The target is a 2'-5' RNA ligase family protein from the Rhizobium/Agrobacterium group.

Target sequence: MTLPPIIVTAHAAPDDMAYFDQMRRKHFPPHRNFLNAHITLFHHLPGRVFGEASGVAQEVVAQTQPFTAEVSGVRHLGGGVAFEIMSLELETLRANLFRAFGSWPGPQDRQKFKPHITVQNKVEKASADALYEALRTGAEPRHITILGIDLWDYLGGPWGHRAFLPFPQ

Starting minibinder: SVEKELKKLQREFEILLEKVKKGEGNKLELLLEAYDVLMKIERLRERNPGNKEVDKAVEKLIGEYSKVYDYDD

Predicted structure:
């Protein structure tokens, strides 16, 4: 009866994401870590529009080439840490998708787009402070190649993969 | 009034979110109900541009929703 909301993520090359996956396995509480590291573009599209959303997303994706994004900043989440992403191409992709989705994106996705990769959340402040300081002073910029987007069902915590929409070569 | 409607919607939202936090009922269904309330509050913001009380409430509730929706994120 209830159709799950749709989540949209940027699809980075798996080898480029390996470091962030390792960090997430290390720093995210293990009984809560149902997800690999990811880059969310939209948290909530209405589940009923999956076919239409997939179609308009394919049109945007077809006009986008693979690009490199820089991962260099660190953000304190209060209960964890995320890496910040600096990429005009990623911002352009997100803006094009936002326009194509029309009225579907909800209030959370209408806020300023601040792309990131969460590696720790739901821990004590002291643990978050320690990781934040270590990464702020020691982490070097990394580059990731964005190859397309993924569509997922939000299942109440876990995500169910629905589709991968690759950029053309 | 705008203030009365806002307070009614905020109360409804908080009741739903508390049920999610307590594990009462179906988590996904309750989150979708809470999201519908958040959409109503967003529309209240759109109809009342410049209203600081509504703006502040929307930002607070988006944050509260995100903490629960993205709990395992």
């Amino acid at each position: 009866m209830t159709l799950p909301p749709i989540i949209v993520t940027a699809h980075a090359a798996p080898d480029d994401m390996a470091y962030f996956d390792q960090m997430r396995r290390k720093h995210f509480p293990p009984h809560r870590n149902f997800l690999n590291a990811h880059i969310t573009l939209f948290h909530h599209l209405p589940g009923r529009v999956f076919g239409e959303a997939s179609g308009v997303a394919q049109e945007v994706v077809a006009q986008t080439q693979p690009f490199t994004a820089e991962v260099s900043g660190v953000r304190h989440l209060g209960g964890g840490v995320a890496f910040e992403i600096m990429s005009l191409e990623l911002e352009t992709l997100r803006a094009n998708l936002f326009r194509a989705f029309g009225s579907w994106p909800g209030p959370q996705d209408r806020q300023k787009f601040k792309p990131h990769i969460t590696v720790q959340n739901k821990v004590e402040k002291a643990s978050a402070d320690a990781l934040y300081e270590a990464l702020r002073t020691g982490a070097e910029p990394r580059h990731i190649t964005i190859l397309g987007i993924d569509l997922w069902d939000y299942l109440g915590g876990p995500w169910g993969h629905r589709a991968f929409l690759p950029f053309p070569q | 009034s705008v203030e009365k409607e806002l307070k009614k919607l905020q109360r409804e939202f908080e009741i739903l979110l508390e049920k999610v936090k307590k594990g009462e009922g179906n988590k996904l269904e309750l989150l979708l109900e809470a999201y519908d309330v958040l959409m109503k509050i967003e529309r209240l913001r759109e109809r009342n541009p410049g209203n600081k009380e509504v703006d502040k409430a929307v930002e607070k509730l988006i944050g509260e929703y995100s903490k629960v929706y993205d709990y395992d994120d």

All structures and outcomes here are computed predictions, with no affinity measured.

Round 1. Applied to the starting design, our first reference, I62Q+Y69Q is predicted to strongly disfavor binding. Binder I62 had rested against target P107, Q108 and Q111, while binder Y69 lay against target H43, H44 and Y154 and hydrogen-bonded to H43 and Y154. The mutant cannot be placed reliably on the target. Trading nonpolar surface for polar amides is a plausible cause, though either mutation could be responsible. The reference stays.

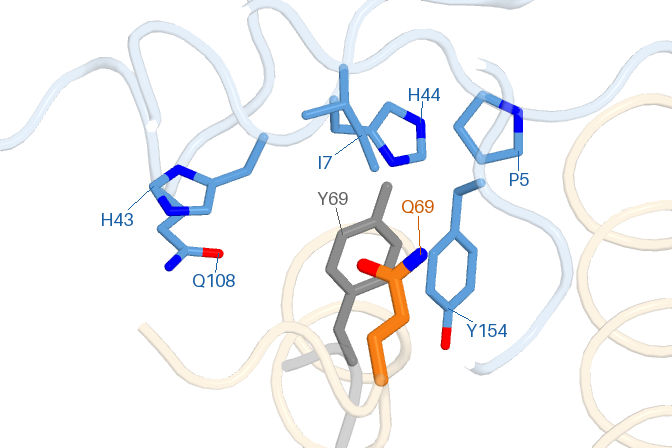
Y69Q, with the old side chain in gray, the new one in orange, and target residues including H43, H44 and Y154 in blue. Only one of the repeated predictions is pictured each time, with dashes for its possible hydrogen bonds; the text follows the consensus of the predictions, so the two can differ.

Round 2. For binding to the target, L28Y+Y71W is predicted to be highly detrimental. Binder L28 had touched target T2, P5 and Y154, and binder Y71 had contacted target R32 and K122, with a hydrogen bond to R32. Again no trustworthy complex emerges. Both replacements are larger, so crowding is possible, but there are no new contacts to confirm it. Neither is kept.

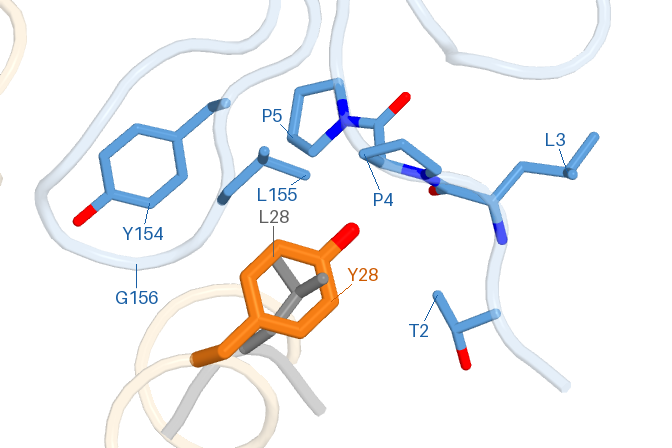
L28Y near target T2, P5 and Y154.

Round 3. The L28V+L32Q+D73Q form of the binder is predicted to grip the target more tightly. On the binder's second helix, V28 keeps target Y154 and exchanges T2 and P5 for P4 and L155. Binder Q32 retains leucine's contact with target P5, and its amide adds hydrogen bonds to T2 and the L3 backbone. At the binder's tip, Q73 gives up a hydrogen bond to target H38 and settles against L35 and W159, its backbone still bonded to R24. Elsewhere, binder E46 forms a salt bridge with target R110, and binder Y65 bonds to target H44. The gain cannot be assigned to one mutation, and all three enter the reference.

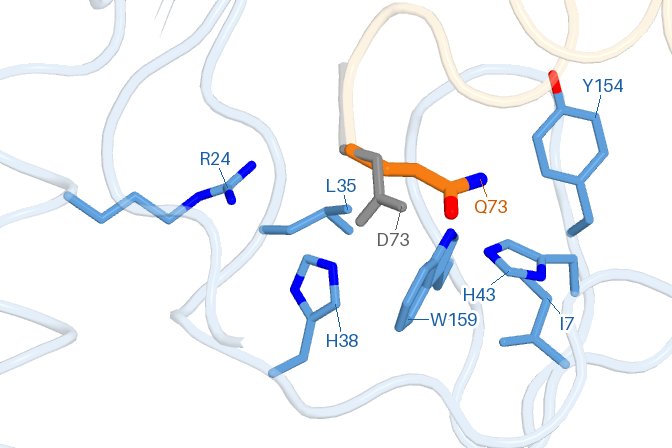
D73Q among target R24, L35, H38 and W159.

Round 4. For Q32V+Y65Q, predicted binding is about steady. Binder V32 touches target T2 and P5 but cannot make glutamine's side-chain hydrogen bonds. Binder Q65, on the third helix, loses the bond to target H44 and only grazes Q108. The salt bridge to target R110 also goes, while binder Y35 gains a bond to the target W104 backbone. The lost polar contacts seem dispensable or compensated here. The reference is unchanged.

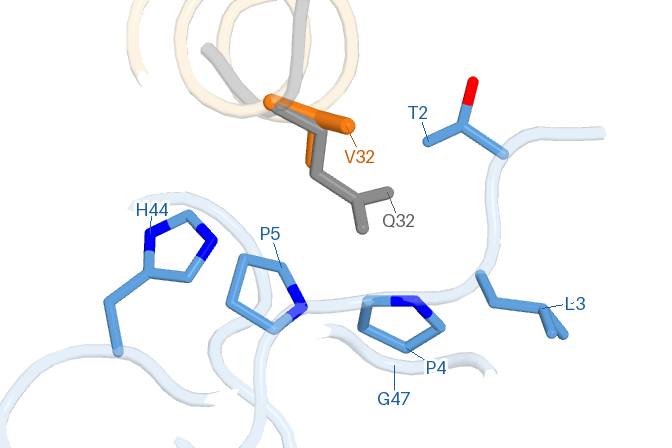
Q32V beside target T2, L3, P4 and P5.

Round 5. With M39V+Y71V introduced, the predicted affinity rises. Binder V39 contacts target P107 where methionine had touched G106. The bigger change is in the binder's tail: V71 leaves target R32 and K122 for I7, H43, Y154 and W159, and its backbone bonds to H38. Neighboring binder residues D70 and D72 gain hydrogen bonds to target Y154 and H43, respectively, and binder Y35 bonds to the target Q108 backbone. A compact hydrophobic side chain probably suits this largely aromatic pocket and lets the tail reseat, although V39 may contribute too. Both mutations are carried forward.

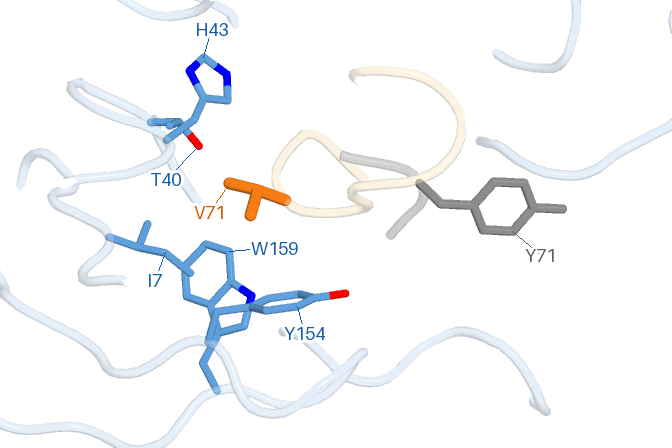
Y71V with target I7, H43, Y154 and W159, the old binder overlaid on the new pose.

Round 6. Applied to this binder, E59G+I62R is predicted to be very detrimental to binding. Binder G59 has no side chain to maintain the hydrogen bond to target Q111, and binder R62 keeps P107 but loses Q111. The bonds from binder Y35 to target Q108 and binder V71 to target H38 disappear as well. Glycine may loosen the helix, and arginine may fit poorly where isoleucine sat. Both are dropped.

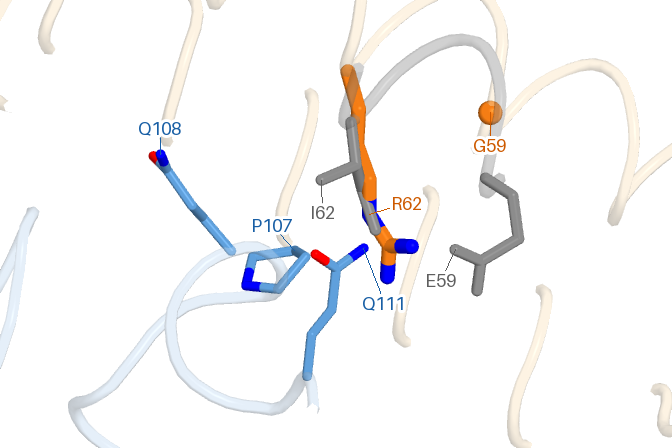
E59G+I62R facing target P107, Q108 and Q111.

Round 7. Applied to the reference, K27Y+D70N+D72Y strongly disfavors binding in the model. Binder Y27 still touches target G156 but loses lysine's bond to its backbone. Binder N70 switches its bond from target Y154 to Q108. Binder D72 had hydrogen-bonded to target T40 and H43 and, through its backbone, to T118. Tyrosine there instead lies against target R32, F34 and G157. Dislodging the tail from its polar partners is a likely cost, though it is not tested alone. The reference holds.

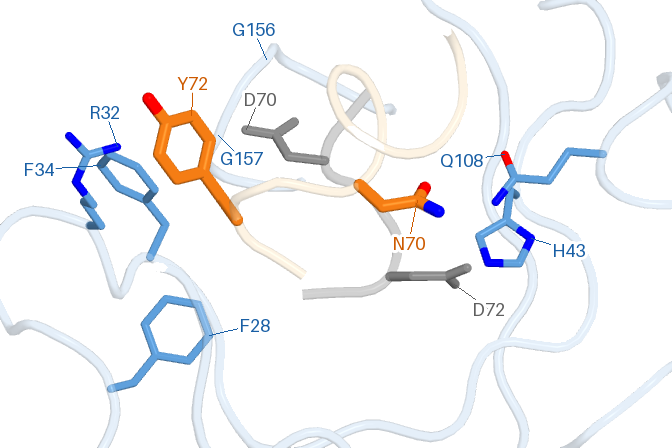
D70N+D72Y with target R32, F34, H43, Q108 and G157, the old binder overlaid on the new pose.

Round 8. For binding to the target, V39I+Y65L is predicted to be detrimental. Binder I39 touches target P107 just as valine did. Binder L65 cannot hydrogen-bond to target H44, and binder Y69 takes over that bond while losing its contacts with H43. Since Y65 was replaced without net loss in round 4, the shift of Y69 may matter more than the missing Y65 bond. Neither mutation is retained.

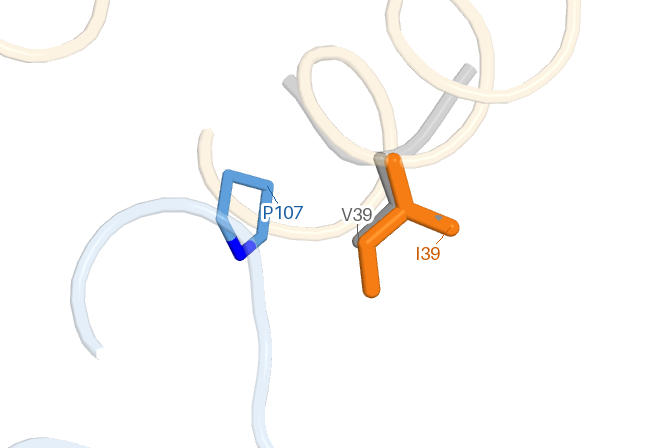
V39I against target P107.

Round 9. The E29D+Q32V form is expected to grip the target more tightly. Binder E29 had no stable partner, whereas the shorter aspartate hydrogen-bonds to both the side chain and the backbone of target T2. Binder Q32 had already lost its T2 bond in round 5, and valine preserves the remaining contact with target P5. The new bonds suggest that D29 helps secure the target's N-terminus, but its effect is not separated from that of V32. This pair joins the reference.

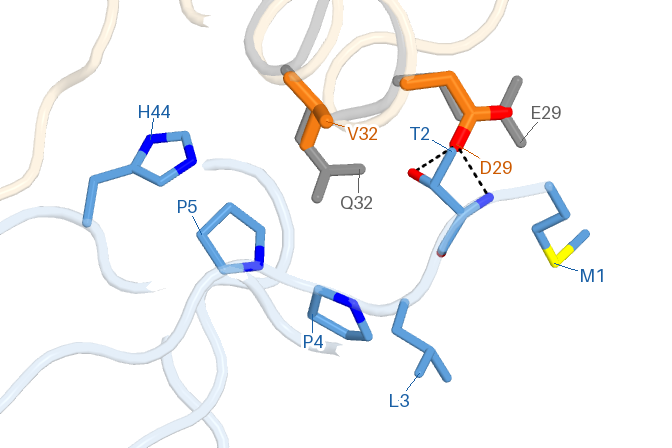
E29D+Q32V alongside target T2, P4 and P5.

Round 10. For Y35L+E59K, computed binding is lower. Binder Y35 had spanned target H44, G106, P107 and Q108, bonding to the Q108 backbone, and leucine keeps only H44 and P107. Binder K59 loses the bond to target Q111, and the one between binder Y65 and target H44 also breaks. These combined polar losses may explain the decline. The reference stays.

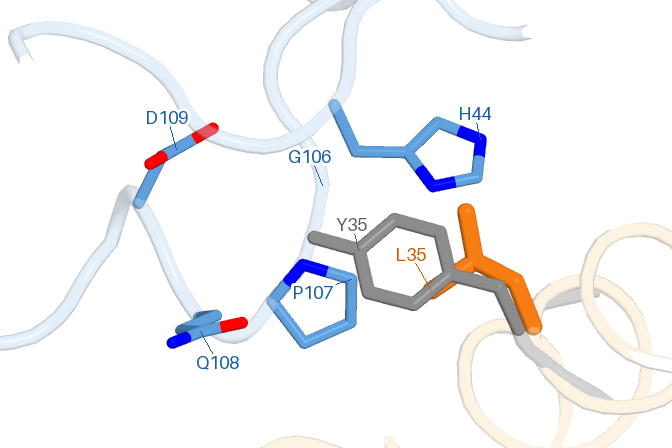
Y35L near target H44, G106, P107 and Q108.

Round 11. With L38Q+E42V introduced, the predicted affinity falls. Both binder positions still touch target P107, so their own contacts explain little. Nearby, binder V39 loses P107, and binder Y35 moves its bond from the target Q108 backbone to that of G106, hinting at a less favorable seating of the helix. The pair is discarded.

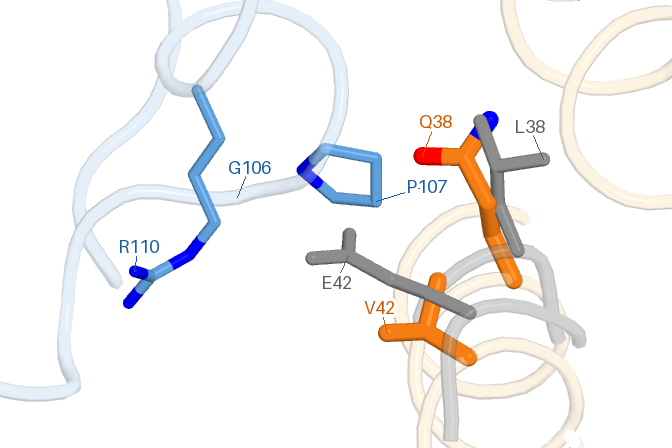
L38Q+E42V around target G106, P107 and R110.

Round 12. Applied to this binder, K27R+Y35H is predicted to be roughly neutral for binding. Binder R27 preserves lysine's contacts with target G156 and adds a hydrogen bond to Y154. Binder H35 gives up target G106, P107 and Q108 but, unlike leucine in round 10, hydrogen-bonds to H44. Gains and losses may cancel, and the reference is unchanged.

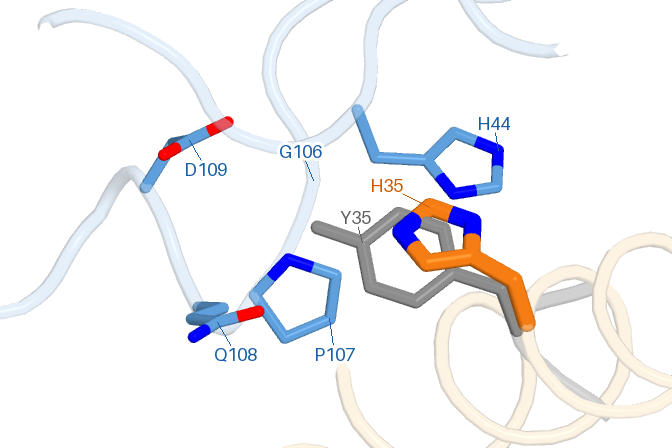
Y35H near target H44, P107 and Q108.

Round 13. Applied to the reference, E42R+I62F is predicted to disfavor binding sharply. Binder R42 loses target P107 and brings a positive charge close to target R110. Binder F62 keeps P107 but loses Q108 and Q111, and binder Y35 also lets go of Q108. Charge repulsion and a poorly fitting ring are both plausible causes. Neither mutation is kept.

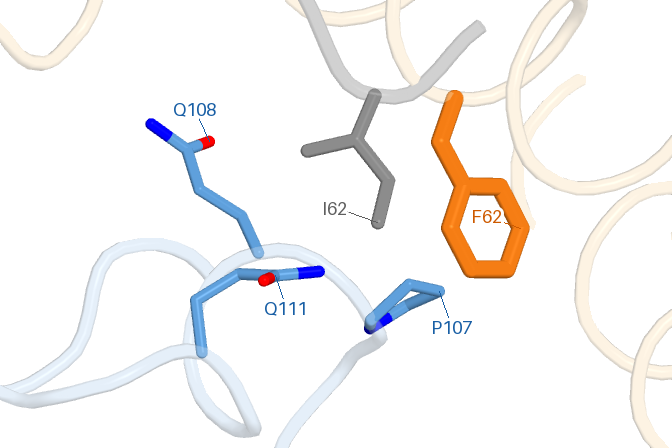
I62F facing target P107, Q108 and Q111.

Round 14. For binding to the target, D29S+I62R+Q73A is predicted to be highly detrimental. Binder S29 only brushes target T2, without aspartate's hydrogen bonds. Binder R62 bonds to target Q111 but loses Q108. Binder A73 keeps the backbone bond to target R24 and the contact with F28, but no longer reaches K122. Binder D72 also loses its bond to target T40. The new arginine bond evidently cannot offset such scattered losses, and the reference holds.

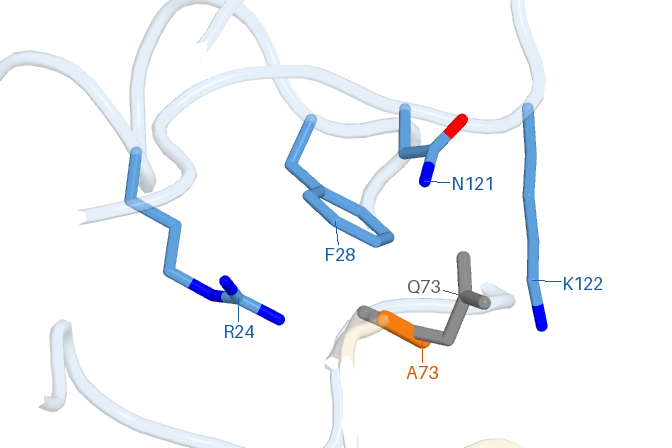
Q73A near target R24, F28 and K122.

Round 15. The I62V+Y65M form is predicted to grip the target far less tightly. The smaller V62 of the binder retains target Q111 but loses P107 and Q108, and binder M65 finds no lasting partner. Much as in round 8, binder Y69 bonds to target H44 and leaves H43, this time losing P5 too. Thinner packing and a displaced Y69 may both contribute. Both mutations are rejected.

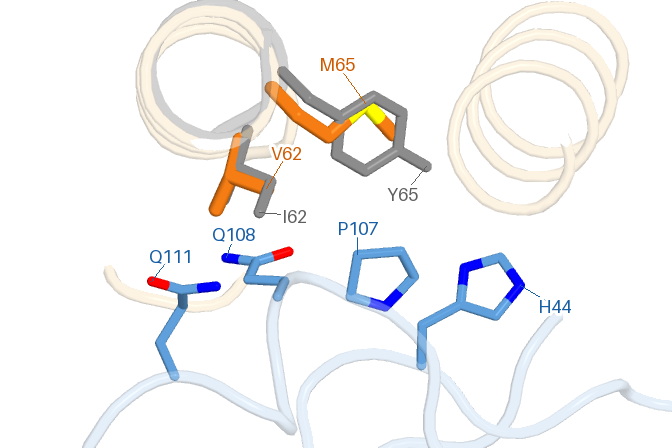
I62V+Y65M with target H44, P107, Q108 and Q111.

The best design is the round 9 reference, carrying L28V+E29D+L32V+M39V+Y71V+D73Q relative to the start. Its predicted binding is far better than the starting design's, and its interface is modelled with confidence.

Final sequence: SVEKELKKLQREFEILLEKVKKGEGNKVDLLVEAYDVLVKIERLRERNPGNKEVDKAVEKLIGEYSKVYDVDQ

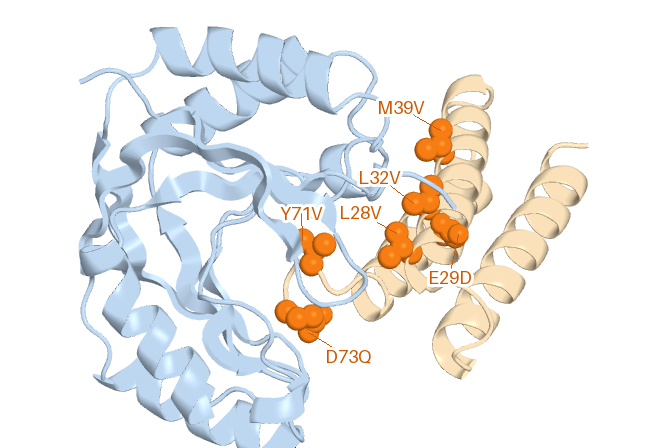
The final complex, with the target in pale blue, the binder in pale orange, and side chains that differ from the start as orange spheres.

The predictions favor a binder that holds this target with two helices and a tail, though mutations always came in groups, so each positional preference is an inference. In the tail, they favor Y69 against target H43, H44 and Y154, a small hydrophobic residue at 71 among target I7, Y154 and W159, and aspartates at 70 and 72 for hydrogen bonds to target Y154, T40 and H43. Near the target's N-terminus, they favor valines at binder 28 and 32, with D29 bonded to target T2. Lysine or arginine at binder 27 reaches the target G156 backbone.

Around target P107, Q108 and Q111, the favored arrangement is binder L38, V39 and I62 for packing, E59 for a hydrogen bond, and a ring capable of hydrogen bonding at 35. Every design that replaces I62, whether with a smaller, larger, polar or charged residue, is predicted to bind far worse. The predictions also argue against bulky aromatics at binder 28, 71 and 72, a positive charge at 42 beside target R110, and changes that pull binder Y69 away from target H43.